User: What is the target, and what are the starting sequences?

Reply: It is a Bacillus protein with a Firmicutes-type C-terminal domain of the TetR transcriptional regulators, and the binder is a 76-residue minibinder.

Target: MVHRTTFYKHFEDKDALLAFGFEKYQEEASTIPLLDRLSKPFQVMEQFLHQKEISEIFESQIDDEQFSKFVHSHTREMKKQENQELNRICKSHTLPDELIIEFYSGVITTLSAWWFQKKKSVSAEEMDRYFQQMID

Starting binder: SSSEERKEVMELASIIKAIAYMFIFMNGDSKDNKKLIKLLEKVEKIADKGEDNLTDEEVDELWDLLGEIAEILKKQ

In silico complex, binder last:
């Protein structure tokens, strides 16, 4: 009881700890140019989670709903910043901003799930090539 | 400590370990990183014994280690 408090005085629960980790990932990712973050999401993610052990721990501890919320939150934040890729998609297709956010985020989560199912057998660069073809 | 508590502390240890290694990798050589590495080594040594093989004292030590790591991470 007393010893559990030494941890829980910092984090209310497991979800708070995970949210903290995702927040710190977003802060560090902001040092990468916005165009690269938007156009090469898999290579950017690999830059911060390239250790196989680290990647496997995050994948084993996060469910699909938490991952989807993370991707949506990250995409919405990038949309608030002016960006050429999301603005291009919006203007090119005359679609609502919310639909573009859902589409962009959905492609990333779909490709991430497929990549994991394939045991990450292709490179992050190849995943970004697939991503670019899908959002084209 | 109960079986639920052991599962709880082991799960949190896995998550915080991943976050701490991410910090260490990104921030390079620093005084806080050296402290994190030492704390993580202690966590791994206890956690490698397996959830079912921990003594009550080892569970308490894990909680304290996680608290120390959490404090360092939140100062970053």
């Amino acid at each position: 009881m007393v010893h559990r408090t030494t941890f829980y005085k910092h984090f209310e629960d497991k979800d708070a700890l995970l949210a903290f980790g995702f927040e710190k990932y977003q802060e560090e990712a902001s040092t990468i140019p916005l165009l690269d973050r938007l156009s090469k999401p898999f290579q950017v993610m690999e830059q911060f989670l390239h250790q196989k052990e680290i990647s496997e721990i995050f994948e084993s501890q996060i469910d699909d709903e938490q991952f989807s919320k993370f991707v949506h939150s990250h995409t919405r934040e990038m949309k608030k910043q002016e960006n050429q890729e999301l603005n291009r998609i919006c203007k090119s297709h005359t679609l609502p901003d919310e639909l573009i956010i859902e589409f962009y985020s959905g492609v990333i989560t779909t490709l991430s799930a497929w990549w994991f199912q394939k045991k990450k057998s292709v490179s992050a660069e190849e995943m970004d090539r697939y991503f670019q073809q899908m959002i084209d | 400590s109960s079986s639920e508590e052991r599962k709880e502390v082991m799960e949190l240890a896995s998550i915080i370990k991943a976050i701490a290694y991410m910090f260490i990798f990104m921030n390079g050589d620093s005084k806080d990183n050296k402290k994190l590495i030492k704390l993580l080594e202690k966590v791994e040594k206890i956690a490698d014994k397996g959830e079912d093989n921990l003594t009550d004292e080892e569970v308490d030590e894990l909680w304290d280690l996680l608290g120390e790591i959490a404090e360092i991470l939140k100062k970053q």

User: Where is the site?

Reply: The binder's first and third helices lie against a mostly helical surface, including target Phe7, Tyr8, Leu17 and Phe20. All structures and outcomes here are computed, not measured, so real binding may differ. Each mutant is compared with the template, the best design so far, and replaces it only if predicted to bind better.

User: Binder Gly67 makes a backbone hydrogen bond to target His10. What's Gly67 to Ala likely to do to binding?

Reply: Likely nothing. Alanine keeps that bond and adds contact with target Thr6 and Phe7, but small contacts elsewhere disappear.

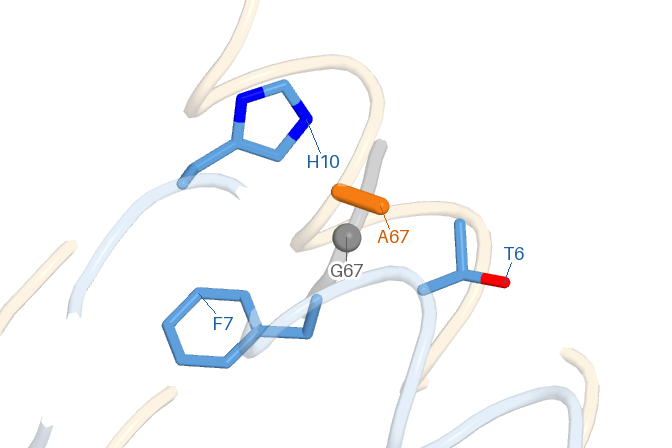
Gly67 to Ala near target Thr6, Phe7 and His10, with the old side chain gray, the new one orange and target residues blue. These views use one predicted model apiece and draw its polar contacts as dashes; the discussion ignores those that don't recur across predictions.

User: Binder Leu12 rests against target Phe7, Tyr8 and Lys14. Claim: the Leu12 to Phe mutant binds better than the template. Agree or disagree?

Reply: Disagree; it's predicted to be about equal. The ring keeps those partners and reaches target Asp13 and Leu17, so a larger hydrophobe seems to fit without adding much.

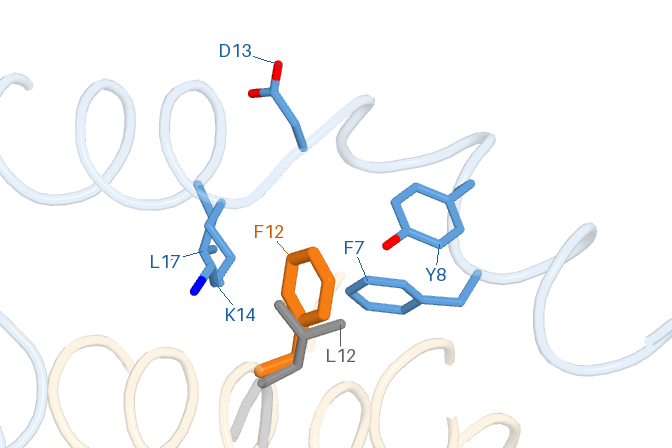
Leu12 to Phe among target Phe7, Tyr8, Asp13, Lys14 and Leu17.

User: Binder Glu5 touches target Arg4, and binder Asp60 touches target His3. Could Glu5 to Tyr with Asp60 to Tyr boost binding?

Reply: No, binding likely stays level. Both tyrosines keep the old partners, and Tyr60 reaches target Met1, but binder Leu12 and Leu66 lose some aromatic contact.

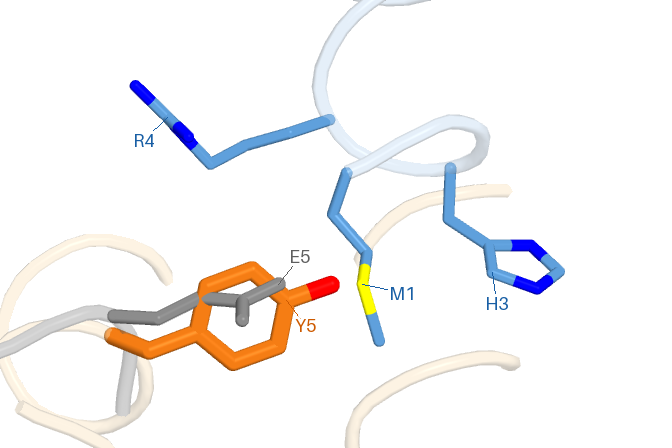
Glu5 to Tyr, shown with target Met1, His3 and Arg4.

User: Binder Ala70 sits against target His10 and Phe11. Does Ala70 to Phe, together with Leu12 to Val, improve complementarity?

Reply: No, predicted binding worsens. Phe70 reaches target Leu17 and Phe20, but Val12 holds only Phe7, and binder Lys74 loses His10. Valine may be too short or the ring may crowd its neighbors; the pairing leaves that open.

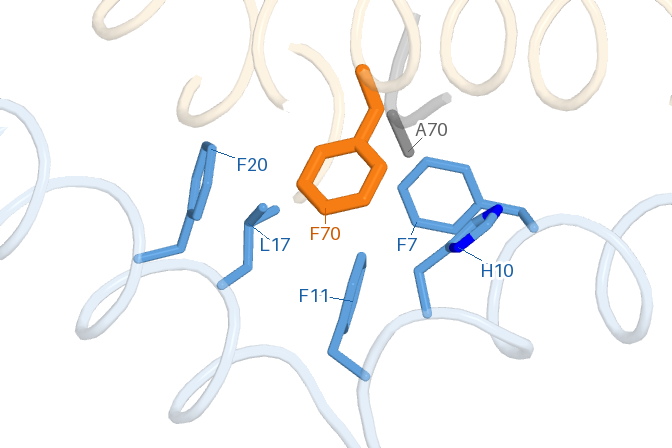
Ala70 to Phe with target Phe7, His10, Phe11, Leu17 and Phe20.

User: Binder Trp63 lies against target His3, Arg4, Phe7 and Tyr8, with a backbone hydrogen bond to Thr6. Say what Trp63 to Asp plus Ala70 to Gln does to the interaction.

Reply: It is predicted to loosen it greatly, and the binder no longer has a reliable modelled position. Trading a broad ring for a small charged group plausibly strips away an anchor, though Gln70 could share the blame.

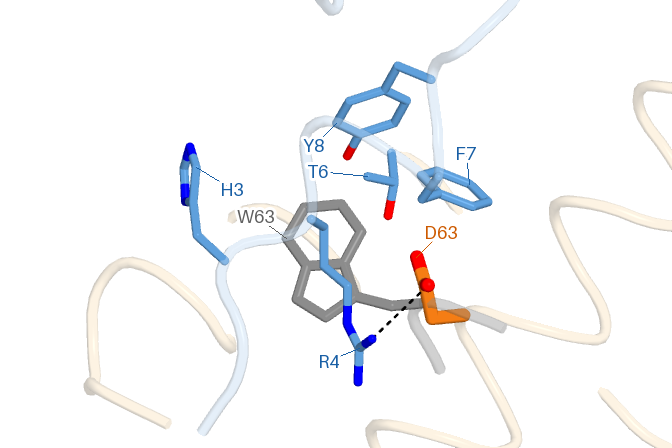
Trp63 to Asp with target His3, Arg4, Thr6, Phe7 and Tyr8.

User: The binder's last residue, Gln76, only grazes target Lys24. What's Gln76 to Tyr likely to do?

Reply: Likely nothing. A backbone hydrogen bond to Lys24 appears, but at a presumably mobile chain end it may be worth little.

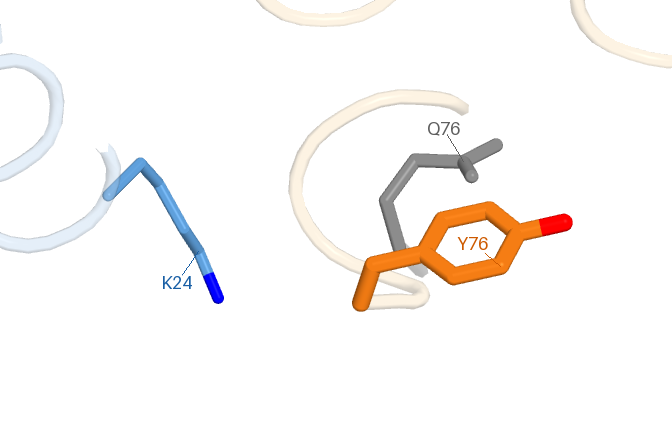
Gln76 to Tyr beside target Lys24.

User: Binder Ile16 contacts target Phe7 and Leu17, while binder Asn27 brushes target Glu28. Claim: Ile16 to Leu with Asn27 to Ser beats the template. Agree or disagree?

Reply: Disagree; the prediction is about equal. Leucine covers the same hydrophobic patch, and Ser27 has no lasting contact where there was little to lose.

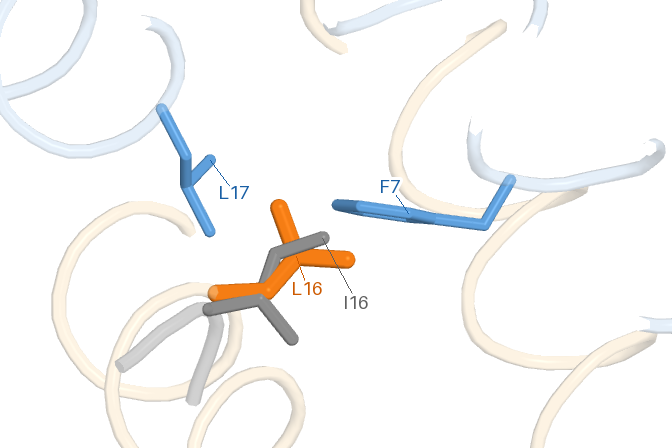
Ile16 to Leu against target Phe7 and Leu17.

User: Could Asp60 to Glu, at the binder's contact with target His3, boost binding?

Reply: No, binding likely stays level. The longer side chain offers the same charge to the same histidine.

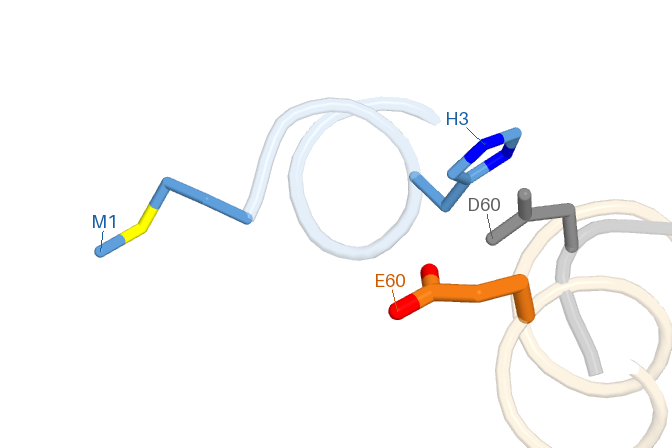
Asp60 to Glu near target Met1 and His3.

User: Does Asp60 to Asn, removing that charge next to target His3, improve complementarity?

Reply: No, predicted binding is unchanged. Asparagine still touches His3, which suggests the charge is dispensable. The starting design remains the template.

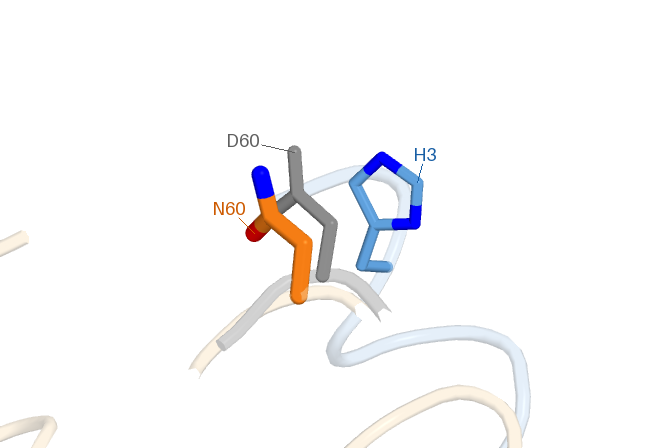
Asp60 to Asn beside target His3.

User: Binder Lys74 lies along target His10, Phe11 and Phe20 and hydrogen bonds to the His10 backbone. Say what Lys74 to Met does.

Reply: It tightens the predicted interaction and becomes the template. Methionine gives up the hydrogen bond but stays against all those rings. An uncharged, flexible chain probably suits this aromatic patch because no charge has to be partly shielded from water.

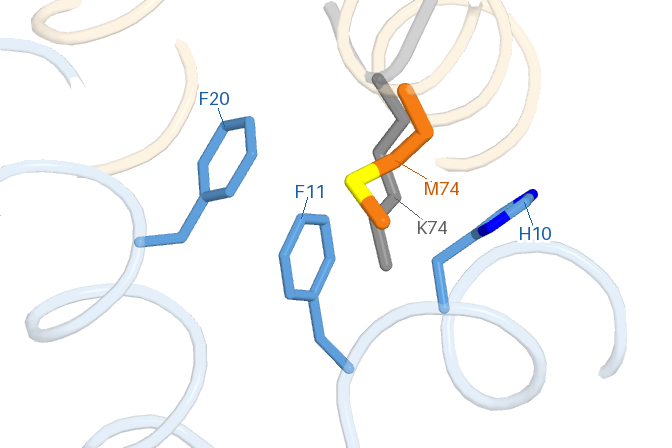
Lys74 to Met against target His10, Phe11 and Phe20.

User: Binder Leu12 now touches target Phe7 and Lys14. What's Leu12 to Gln likely to do?

Reply: Likely diminish binding, so it is dropped. Glutamine touches target Phe7 and Leu17 and hydrogen bonds to Tyr8, but loses Lys14. Since phenylalanine is tolerated here, the likely cost is placing a polar amide among hydrophobic groups.

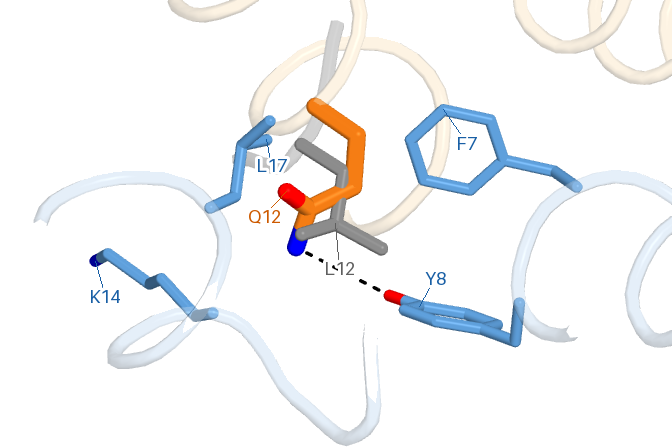
Leu12 to Gln among target Phe7, Tyr8, Lys14 and Leu17.

User: Binder Phe25 rests on target Gln51, and Asp60 on target His3. Claim: Phe25 to Glu with Asp60 to Asn binds better. Agree or disagree?

Reply: Agree, it is predicted to bind better, and both mutations enter the template. Asn60 keeps His3 and makes no difference alone on the starting design, so Glu25 is the likelier cause. It hardly reaches Gln51, so contacts don't explain the gain, though this polar edge may prefer a polar residue.

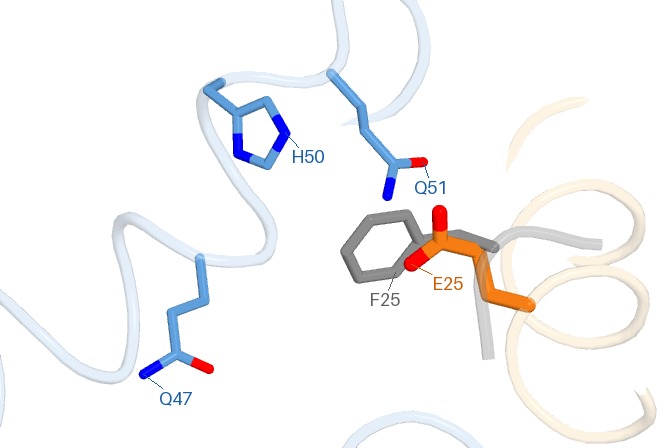
Phe25 to Glu near target Gln47, His50 and Gln51.

User: Binder Met22 contacts target Lys24, Tyr25 and Ile54. Could Met22 to Phe boost binding?

Reply: Yes, it likely boosts binding, and it joins the template. The ring keeps those partners and adds target Glu28 and Phe48. A broad, rigid side chain seems to fill this partly aromatic pocket more completely.

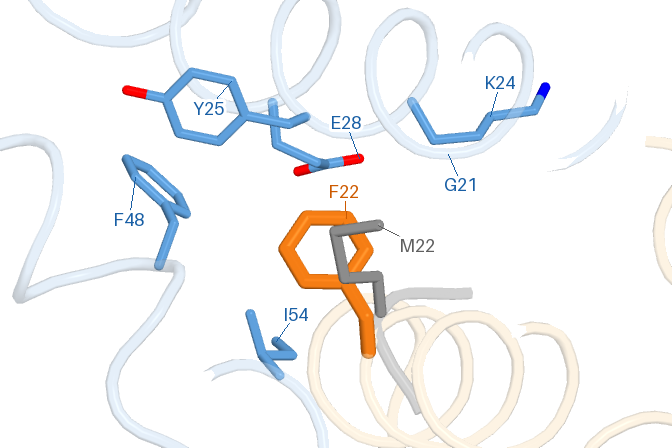
Met22 to Phe with target Gly21, Lys24, Tyr25, Glu28, Phe48 and Ile54.

User: Binder Gly67 now skims target Thr6, Phe7 and His10, while Met74 touches target Phe11 and Phe20. Does Gly67 to His with Met74 to Leu improve complementarity?

Reply: No, computed binding is unchanged. His67 meets Thr6 and hydrogen bonds to His10, and Leu74 covers His10, Phe11 and Phe20. Leucine appears able to do methionine's hydrophobic job, at least in this pairing.

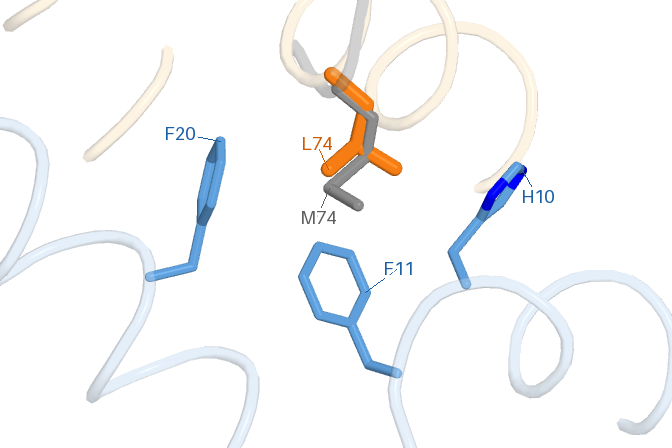
Met74 to Leu against target His10, Phe11 and Phe20.

User: Say what Gly67 to His does alone, at that same light contact.

Reply: Nothing notable; the predicted interaction holds. Histidine leans on target Thr6 and Phe7, while binder Trp63 loses its backbone bond to Thr6. As with alanine, one contact may simply be traded for another.

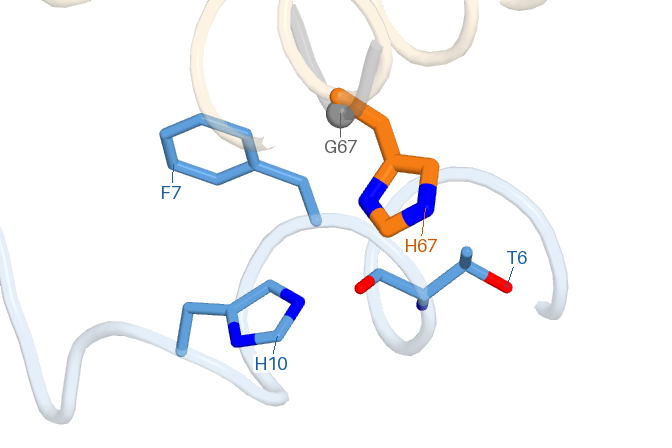
Gly67 to His near target Thr6, Phe7 and His10.

User: Binder Phe22 contacts target Lys24, Tyr25, Glu28, Phe48 and Ile54. What's Phe22 to Gly likely to do?

Reply: Likely diminish binding, so Phe22 stays. Glycine only brushes target Gln51, and binder Met26 loses target Phe48. The pocket is presumably left empty, and glycine may also destabilize the helix.

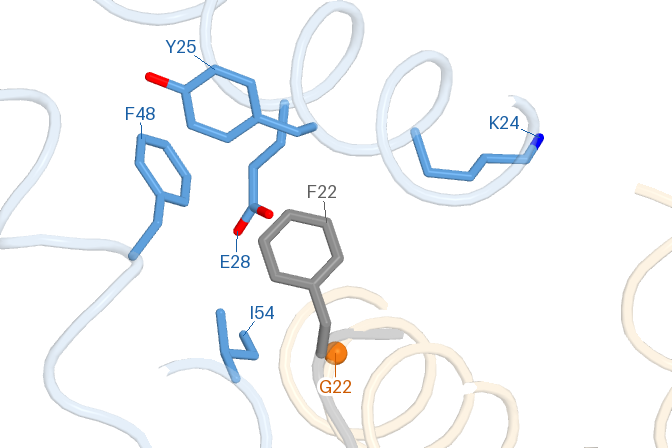
Phe22 to Gly with target Lys24, Tyr25, Glu28, Phe48 and Ile54.

User: Binder Asn60 touches target His3. Claim: Asn60 to His binds better. Agree or disagree?

Reply: Disagree; it's expected to be about equal. The His3 contact persists, as it does with every residue tried here, suggesting an undemanding position.

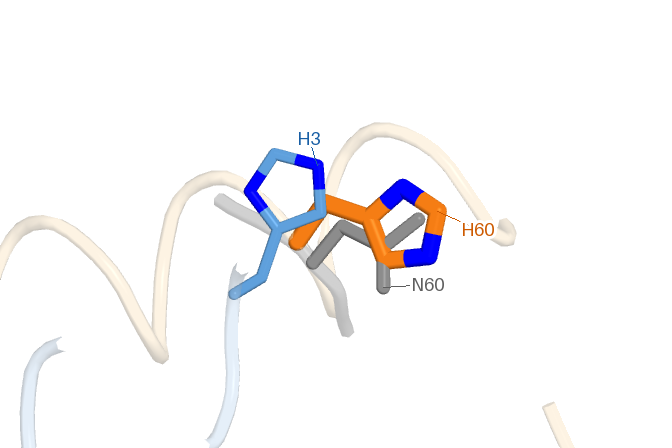
Asn60 to His beside target His3.

User: In this template, binder Glu25 hydrogen bonds to target His50 and Gln51, and binder Ser30 has no regular partner. Could Glu25 to Asp with Ser30 to Phe boost binding?

Reply: No, binding likely stays level. The shorter Asp25 keeps only the Gln51 bond, and Phe30 finds no stable contact. The His50 bond therefore seems optional.

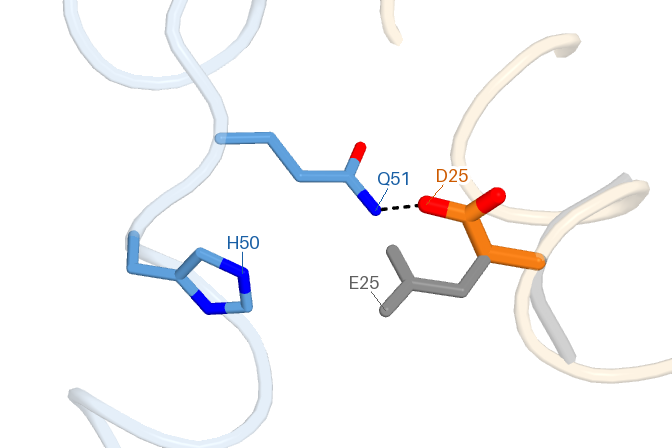
Glu25 to Asp near target His50 and Gln51.

User: Binder Ile19 sits on target Leu17, Phe20 and Gly21, and binder Tyr21 on target Glu53. Does Ile19 to Leu with Tyr21 to His improve complementarity?

Reply: No, predicted binding is unchanged. Leu19 keeps Leu17 and Gly21 but loses Phe20, and His21 still meets Glu53. These swaps probably preserve enough of the original chemistry.

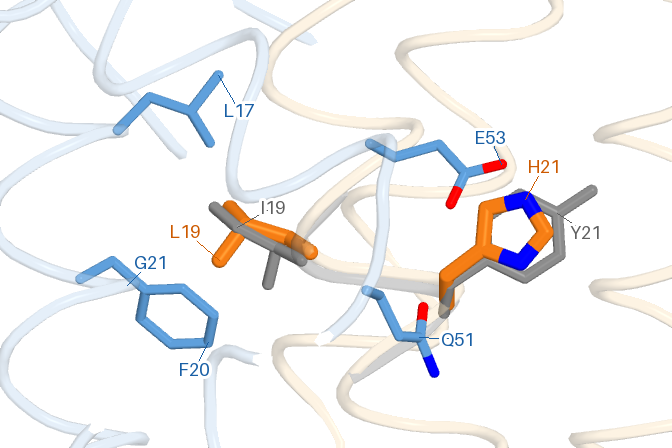
Ile19 to Leu and Tyr21 to His with target Leu17, Phe20, Gly21, Gln51 and Glu53.

User: Which design is best overall?

Reply: The one carrying Met22 to Phe, Phe25 to Glu, Asp60 to Asn and Lys74 to Met. It is predicted to bind far better than the start, with a confidently modelled interface.

Final binder: SSSEERKEVMELASIIKAIAYFFIEMNGDSKDNKKLIKLLEKVEKIADKGEDNLTDEEVNELWDLLGEIAEILMKQ

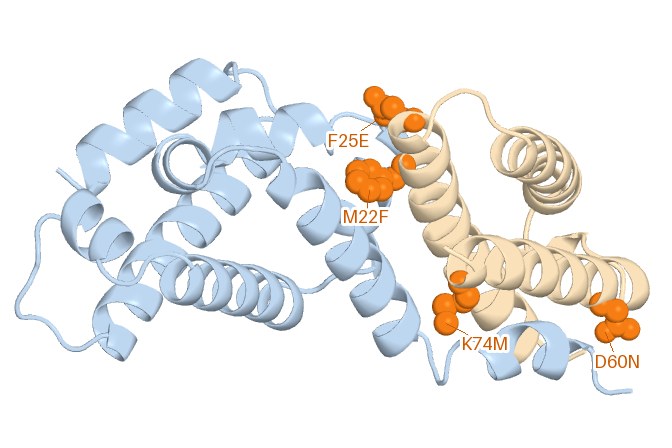
The final complex, with the target pale blue, the binder pale orange and side chains that differ from the start as orange spheres.

User: What does this target want from a binder?

Reply: The predictions favor a hydrophobic face with polar edges. On the binder's first helix, that means leucine or phenylalanine at 12 against target Phe7 and Tyr8, and a large ring at 22 against Tyr25, Phe48 and Ile54. Between them, aliphatic residues at 15, 16 and 19 cover target Leu17. At the edges, an acidic residue appears to suit position 25 near target Gln51, while binder Glu8 and Glu11 form salt bridges with target Arg4 and Lys14, though neither is tested by mutation.

On the third helix, the predictions favor methionine, or probably leucine, at 74 against target Phe11 and Phe20. Trp63 and Ala70 are best kept, although the evidence for both comes from paired mutations. Positions 60, 67 and 76 tolerate change without predicted gain.

The things to avoid are glutamine at 12, glycine at 22, lysine at 74, and the pairings of Val12 with Phe70 and Asp63 with Gln70. An extra hydrogen bond does little in these models, while matching hydrophobic patches with well-fitting nonpolar side chains appears to matter more.